Reading a nanobody interface on a CARD domain

A tryptophan on one of the target's helices offers a broad aromatic face to an approaching binder. Around it lie tyrosines and a methionine, along with acidic and polar side chains. The target is a CARD domain-containing protein from Cyprininae, possibly just one domain of it, and the binder is a nanobody of 125 residues. All structures and binding outcomes here come from computation, and none has been measured.

Target sequence: VNKNQGKKDLKIQKYVEFVDTHYEALLQRVTSVMPITDKLYESKKLTWEAYSKITKATSKKTQMRELLNAVKSGGPAVKSAFYEVLQEIEPDVIQELEGKARLGKQIKKAIYLNLMHFQL

Starting nanobody: QVQLQESGGGLVQAGGSLRLSCAASGHSISDYNVGWFRQAPGKEREFVGAISRYGGSTSYADSVKDRFTISRDNAKNTVYLEMNNLKPEDTAVYYCAASRFMLEFLRKPEFYLYWGQGTQVTVSS

The two are predicted to dock like this:
């Protein structure tokens, strides 16, 4: 039980980090805003106020901004649910953003290792 | 913003059939749940039925259940109301309307964002 809980906690932390890290890219890249919103509301991850605000927004950009604001303010459980729903509906967005993030970490690591090499 | 236009109304004898179309322009109908309402002279606008943007899920008023069918054709950007076994009490102006609210909210007109102009259906006895 503790082993499975520890593994689930690491998975949740990854999903939370994804949302926080990619906020601006998600705003620009996600297109299926209302399918995601509907699923989050059905699973009780959005309040009525948030659902209504997203649903009434007049542009897709505003809809996505309101969705992301609700997700960010909803905490780890809501961020994790958002990741899972996004993976189901637009897996290519997650795949590309996680690929770019991994490359960025590899570049930063390589720069850091080169700096330590020159110091030695 | 989506614009909606109904067509296919007219005069039909009781027991007959009619198919109404709700054509969308300016935006894709695939982004919206669509409802049909009707209004007879001197009466309030009445819910007829609605269809989800996620495929074939539908909801109907009891008075039209099993006689009316709503379908959507996203490729033609159109929603249809197929009316069978028509009765004189079905006489009304029929409106289509679009919403992003989920299907369970769509019996009430206040949850619809955009409305068509209406098409007259007259069922003679």

Residues are numbered sequentially along each chain, not by an antibody scheme. At the outset, the nanobody's CDR2 loop meets target Met34, Pro35 and Asp38, while CDR3 spreads over a largely helical surface that includes target Trp48, Tyr51 and Thr55. Each design makes one substitution in the current lead, initially the starting nanobody, and is compared with it.

The first design changes Arg53 to Gln in CDR2 and is expected to be a weaker binder. The arginine rests against target Met34 and forms a salt bridge with target Asp38, whereas the variant finds no reliable placement. Glutamine is shorter and neutral, so the lost charge pairing is a likely cause. The arginine stays.

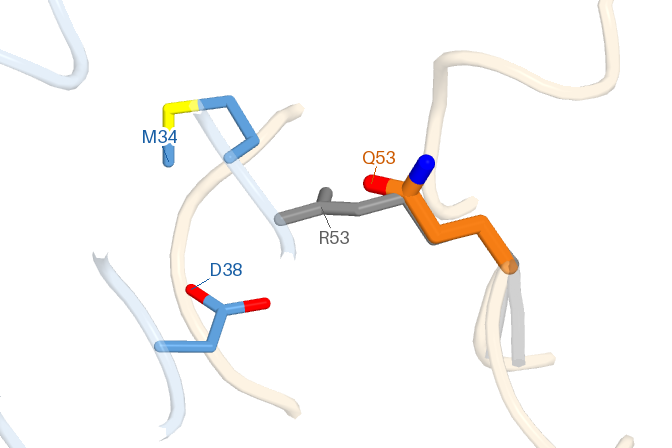
Arg53 to Gln, overlaid on the earlier pose near target Met34 and Asp38, with the old side chain gray, the new one orange and target residues blue. These views use one predicted model apiece and draw its polar contacts as dashes; the text goes by what most predictions agree on, which may be fewer bonds.

With Phe101 to Lys, in CDR3, the modelled interface deteriorates. The phenyl ring lies against target Trp48, Tyr51, Ser52, Thr55 and Lys56, but with lysine the binding position becomes uncertain. A flexible, charged chain is probably a poor replacement for a flat ring among aromatic neighbours, and phenylalanine is retained.

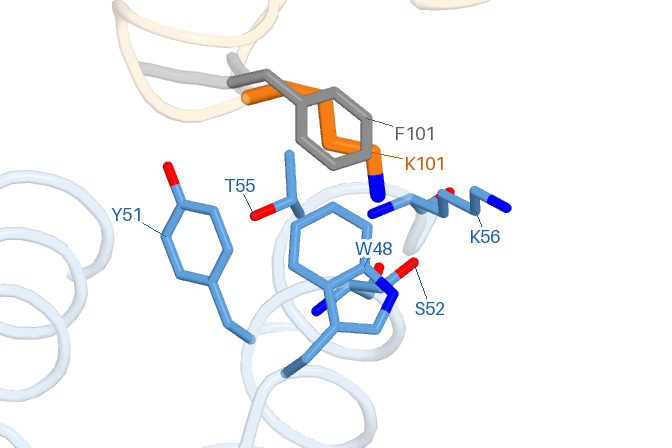
Phe101 to Lys, overlaid on the earlier pose with target Trp48, Tyr51, Ser52, Thr55 and Lys56.

Back in CDR2, Tyr54 to Ile is predicted to be damaging. The tyrosine touches target Pro35 and Asp38, and hydrogen bonds to both Asp38 and the backbone of target Met34. Isoleucine has neither a ring nor a hydroxyl, which may be why no dependable complex emerges. It is not adopted.

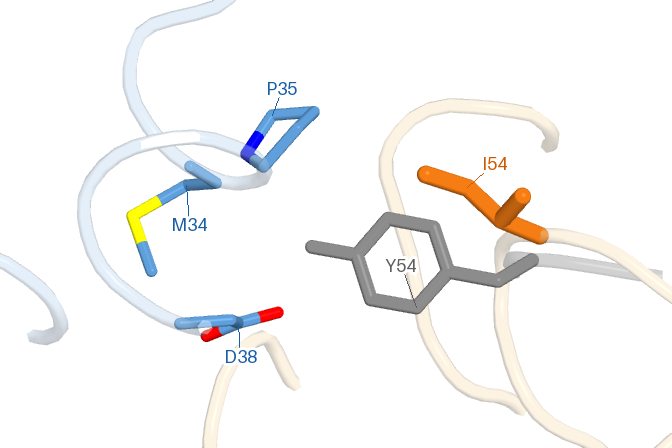
Tyr54 to Ile, overlaid on the earlier pose with target Met34, Pro35 and Asp38.

Tyr54 to Val also gives what is expected to be a weaker binder, again without a settled pose. Valine is smaller still and its side chain cannot hydrogen bond, so it plausibly falls short of both the packing and the polar contacts. The current lead is unchanged.

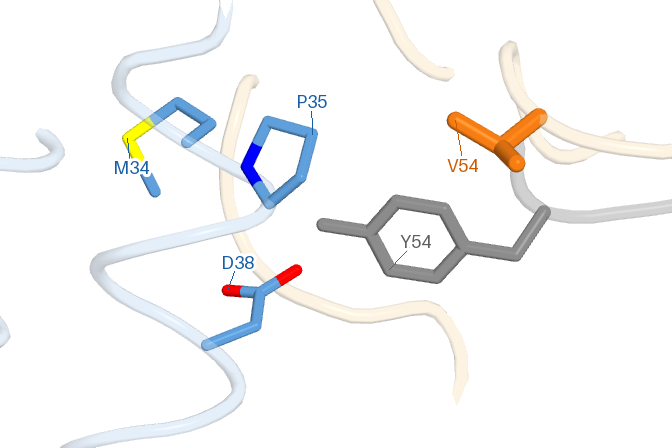
Tyr54 to Val beside target Met34, Pro35 and Asp38.

When the next design takes Tyr54 to Trp, the modelled interface deteriorates and the placement remains unresolved. Tryptophan is aromatic and can donate a hydrogen bond, but it is wider and holds its donor elsewhere. Taken together, these substitutions suggest that the site by target Asp38 suits tyrosine's particular shape and hydroxyl, so Tyr54 stays.

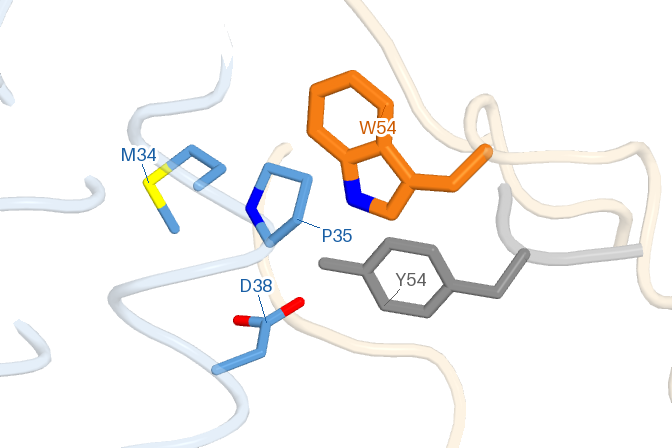
Tyr54 to Trp beside target Met34, Pro35 and Asp38.

Arg100 to Gln, in CDR3, is predicted to be highly advantageous. The arginine lies against target Met34, Thr55 and Gln63 and hydrogen bonds to the backbone at target Thr55 and Ala57. Glutamine keeps the Met34 contact and gives up the rest for a hydrogen bond to Gln63. A compact, neutral amide may fit more easily here, particularly with target Lys56 and Lys60 in the vicinity. This design becomes the current lead.

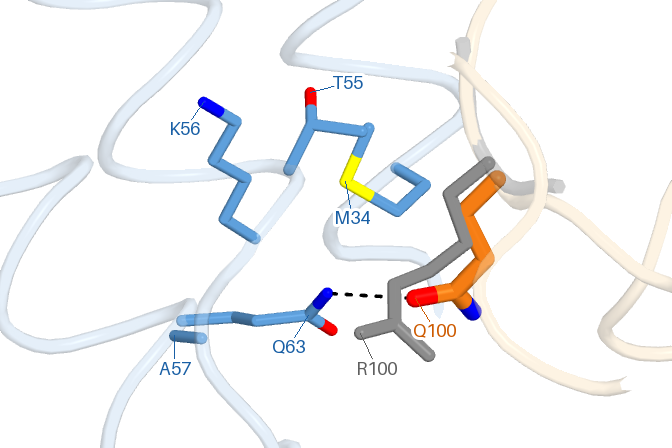
Arg100 to Gln among target Met34, Thr55, Lys56, Ala57 and Gln63.

Further along CDR3, Leu113 to Glu is predicted to be tolerated, with little change either way. Leucine only grazes target Thr55, and glutamate brushes Thr55 and target Lys56 without forming a salt bridge. Elsewhere, binder Phe105 loses touch with target Tyr41. An opposite charge nearby evidently need not bring a gain, and leucine is kept.

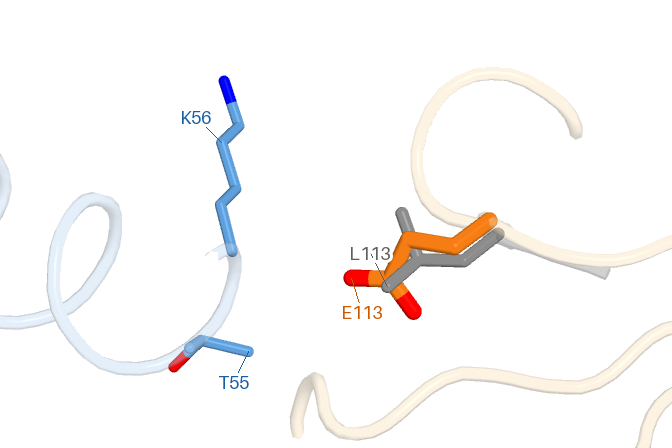
Leu113 to Glu near target Thr55 and Lys56.

Changing Met102 to Phe in CDR3 makes the modelled interface deteriorate sharply. Methionine sits against target Asp38, Tyr41, Glu42 and Tyr51, with its backbone hydrogen bonded to Tyr51. Phenylalanine preserves all of this except the Tyr41 contact. That modest difference hardly explains so large an effect, though a rigid ring may be awkward in this space. The substitution is dropped.

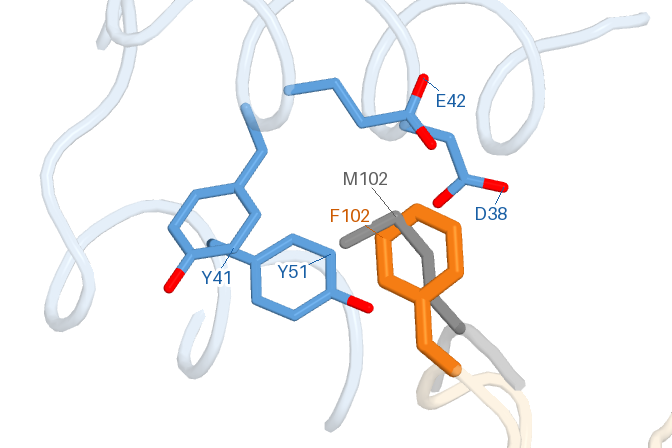
Met102 to Phe among target Asp38, Tyr41, Glu42 and Tyr51.

The design carrying Phe111 to Leu, also in CDR3, is expected to be a stronger binder. Both side chains lean on target Trp48, so the contacts do not reveal why. Perhaps the smaller leucine lets the loop settle more comfortably beside the tryptophan. It joins Gln100 in the current lead.

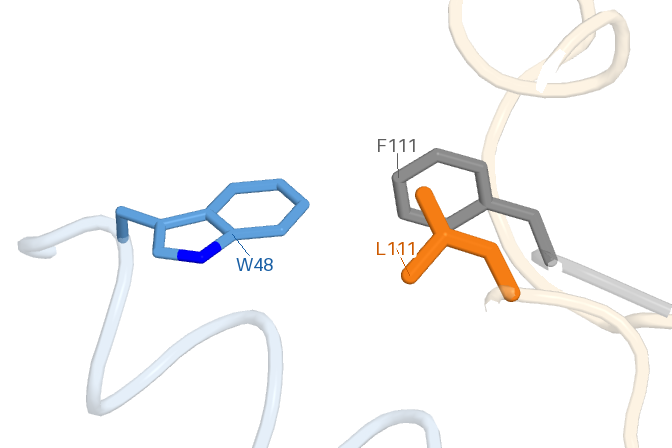
Phe111 to Leu next to target Trp48.

Phe105 to Val, in the same loop, is predicted to be damaging. In the current lead this ring reaches target Tyr41, Trp48 and Tyr51. Valine makes no lasting contact with the target, and binder Met102 also comes away from target Asp38. A short side chain apparently cannot span this aromatic patch, so phenylalanine remains.

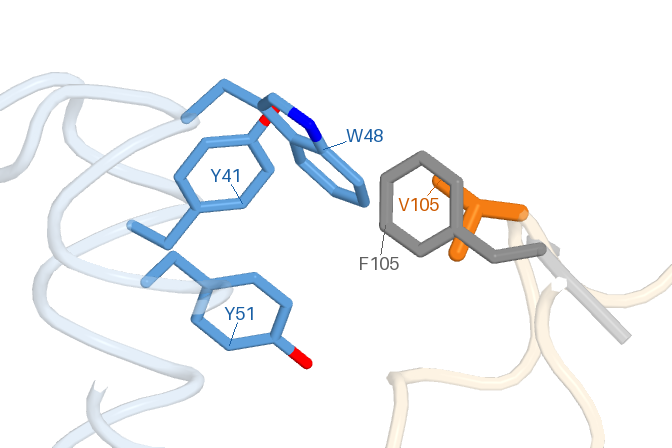
Phe105 to Val facing target Tyr41, Trp48 and Tyr51.

With Phe101 to Trp, the design is expected to be a much weaker binder. Tryptophan touches the same target residues as phenylalanine, but other contacts disappear: binder Phe105 leaves target Tyr51, binder Leu111 leaves target Trp48, and binder Leu113 leaves target Lys56. The larger ring seems to keep its place at the expense of the surrounding loop, and it is set aside.

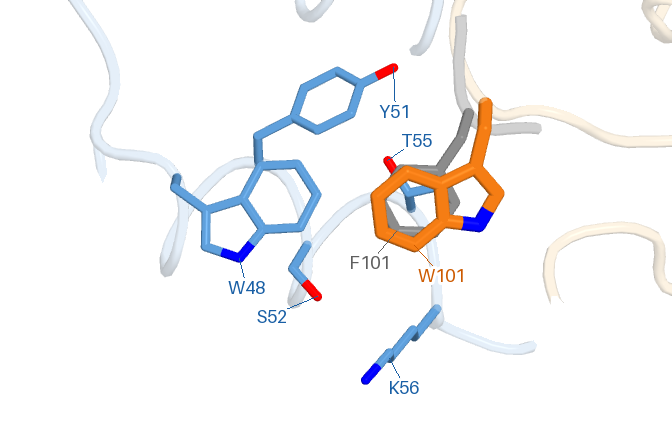
Phe101 to Trp among target Trp48, Tyr51, Ser52, Thr55 and Lys56.

For Phe101 to Leu, the modelled interface deteriorates severely, and no trustworthy pose is found. Leucine is hydrophobic but probably lacks the reach and flat face needed to cover the surface from target Trp48 to Lys56. What helps at binder position 111 does not transfer here, and Phe101 is kept.

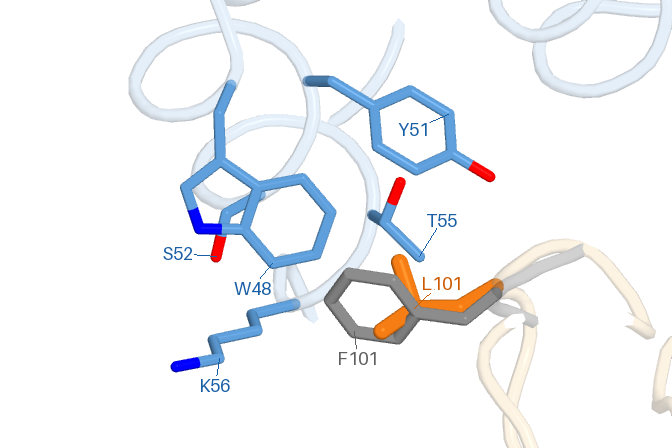
Phe101 to Leu, overlaid on the earlier pose with target Trp48, Tyr51, Ser52, Thr55 and Lys56.

Gln100 to Arg restores the starting residue and is predicted to be very damaging. In place of glutamine's contact with target Met34 and hydrogen bond to target Gln63, there is no well-defined complex. The preference for glutamine thus holds with binder Leu111 present, and the current lead stands.

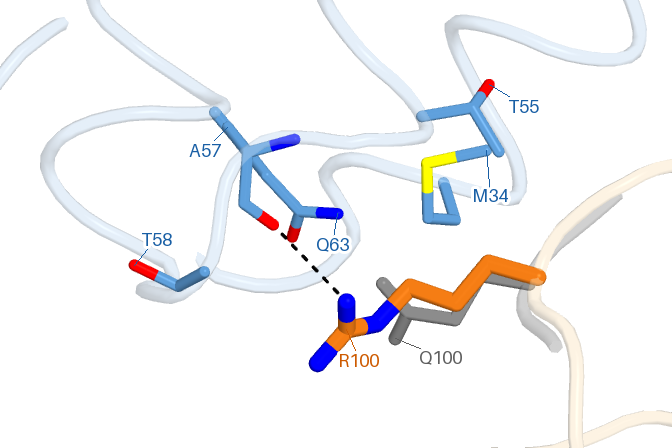
Gln100 to Arg near target Met34, Thr55, Ala57, Thr58 and Gln63.

Phe101 to His yields a design expected to be a far weaker binder, with its position on the target in doubt. Histidine offers a flat ring, but a smaller and more polar one, which presumably matches target Trp48 and Tyr51 less well. It is not carried forward.

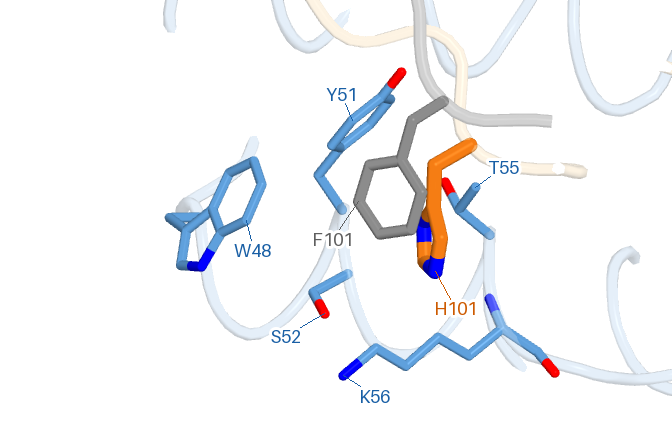
Phe101 to His, overlaid on the earlier pose with target Trp48, Tyr51, Ser52, Thr55 and Lys56.

On changing Met102 to Leu, the modelled interface improves. Leucine keeps the contacts with target Asp38, Glu42 and Tyr51 and the backbone hydrogen bond, although it loses target Tyr41, and binder Leu111 slips off target Trp48. Phenylalanine at position 102 also loses Tyr41, so that contact cannot account for their opposite outcomes. A compact aliphatic shape may simply fit better. This design is now the current lead.

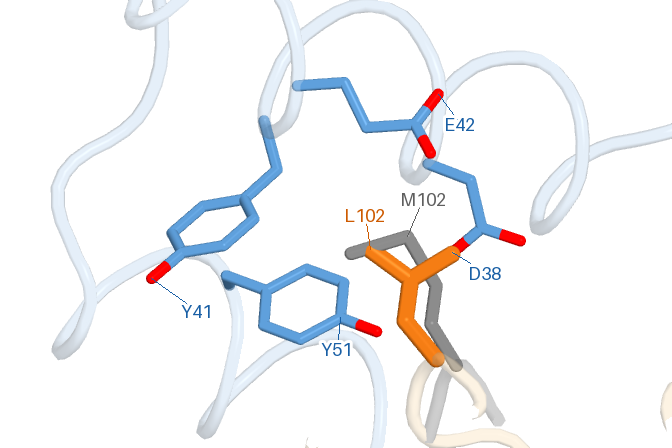
Met102 to Leu among target Asp38, Tyr41, Glu42 and Tyr51.

Glu104 to Gln, in CDR3, is predicted to be essentially neutral. Neither side chain makes a persistent contact with the target, which probably explains why removing the charge matters so little. Glutamate stays.

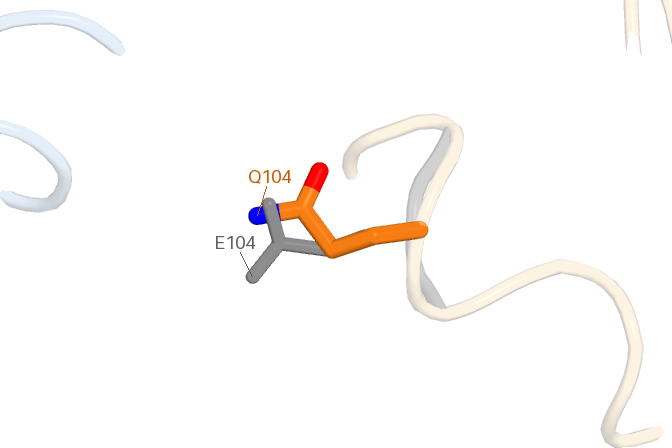
Glu104 to Gln, with no target residue close enough to be drawn.

With Phe101 to Thr, the modelled interface deteriorates greatly and no convincing placement emerges. Threonine is short and polar, and would likely leave bare much of the surface that the ring covers around target Trp48 and Tyr51. The current lead is retained.

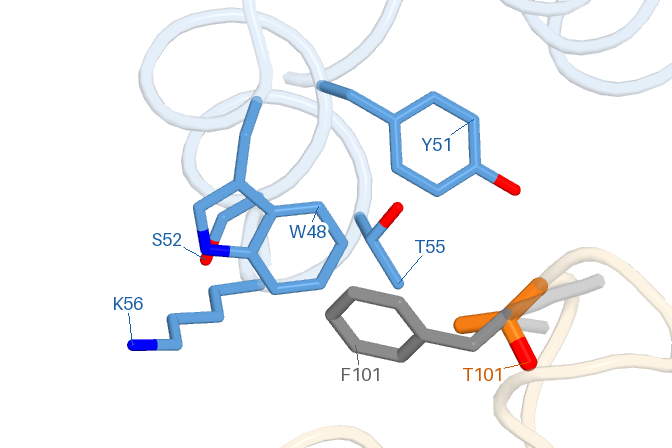
Phe101 to Thr among target Trp48, Tyr51, Ser52, Thr55 and Lys56.

Phe101 to Leu, this time alongside binder Leu102, is predicted to be strongly damaging. As before, the pose is uncertain. The neighbouring substitution does not appear to compensate for the missing ring, so phenylalanine stays.

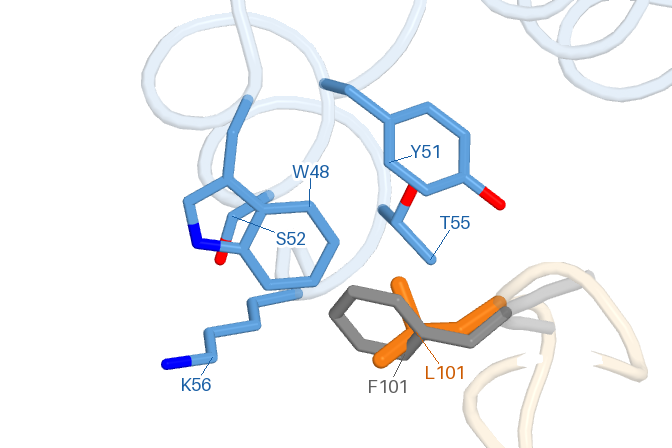
Phe101 to Leu in the Leu102 design, overlaid on the earlier pose with target Trp48, Tyr51, Ser52, Thr55 and Lys56.

The best design overall combines Arg100 to Gln, Phe111 to Leu and Met102 to Leu. Its interface is modelled with confidence, and it is expected to be a much stronger binder than the starting nanobody.

Final nanobody: QVQLQESGGGLVQAGGSLRLSCAASGHSISDYNVGWFRQAPGKEREFVGAISRYGGSTSYADSVKDRFTISRDNAKNTVYLEMNNLKPEDTAVYYCAASQFLLEFLRKPELYLYWGQGTQVTVSS

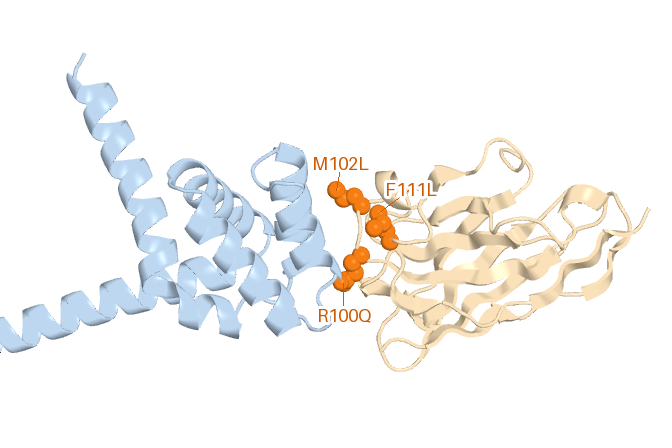
The whole final complex, with the target pale blue, the binder pale orange and side chains that differ from the start as orange spheres.

Against this target, the predictions favor a binder that covers the aromatic surface with closely fitted side chains. Phenylalanine at 101 lies on target Trp48 and Tyr51 and reaches to Lys56, while phenylalanine at 105 spans target Tyr41, Trp48 and Tyr51. Leucine at 102 fits against target Asp38, Glu42 and Tyr51. Polar contacts complete the interface: binder Arg53 and Tyr54 engage target Asp38 by a salt bridge and a hydrogen bond, and binder Gln100 hydrogen bonds to target Gln63. Leucine is also preferred at 111, though it has no steady target contact in the final design, and positions 104 and 113 accept the substitutions tried without gain.

The predictions argue against larger, smaller or more polar replacements at 101, an aromatic ring at 102, a short side chain at 105 and arginine at 100. They likewise discourage giving up the charge at 53 or the tyrosine at 54, which together hold the acidic edge of the site.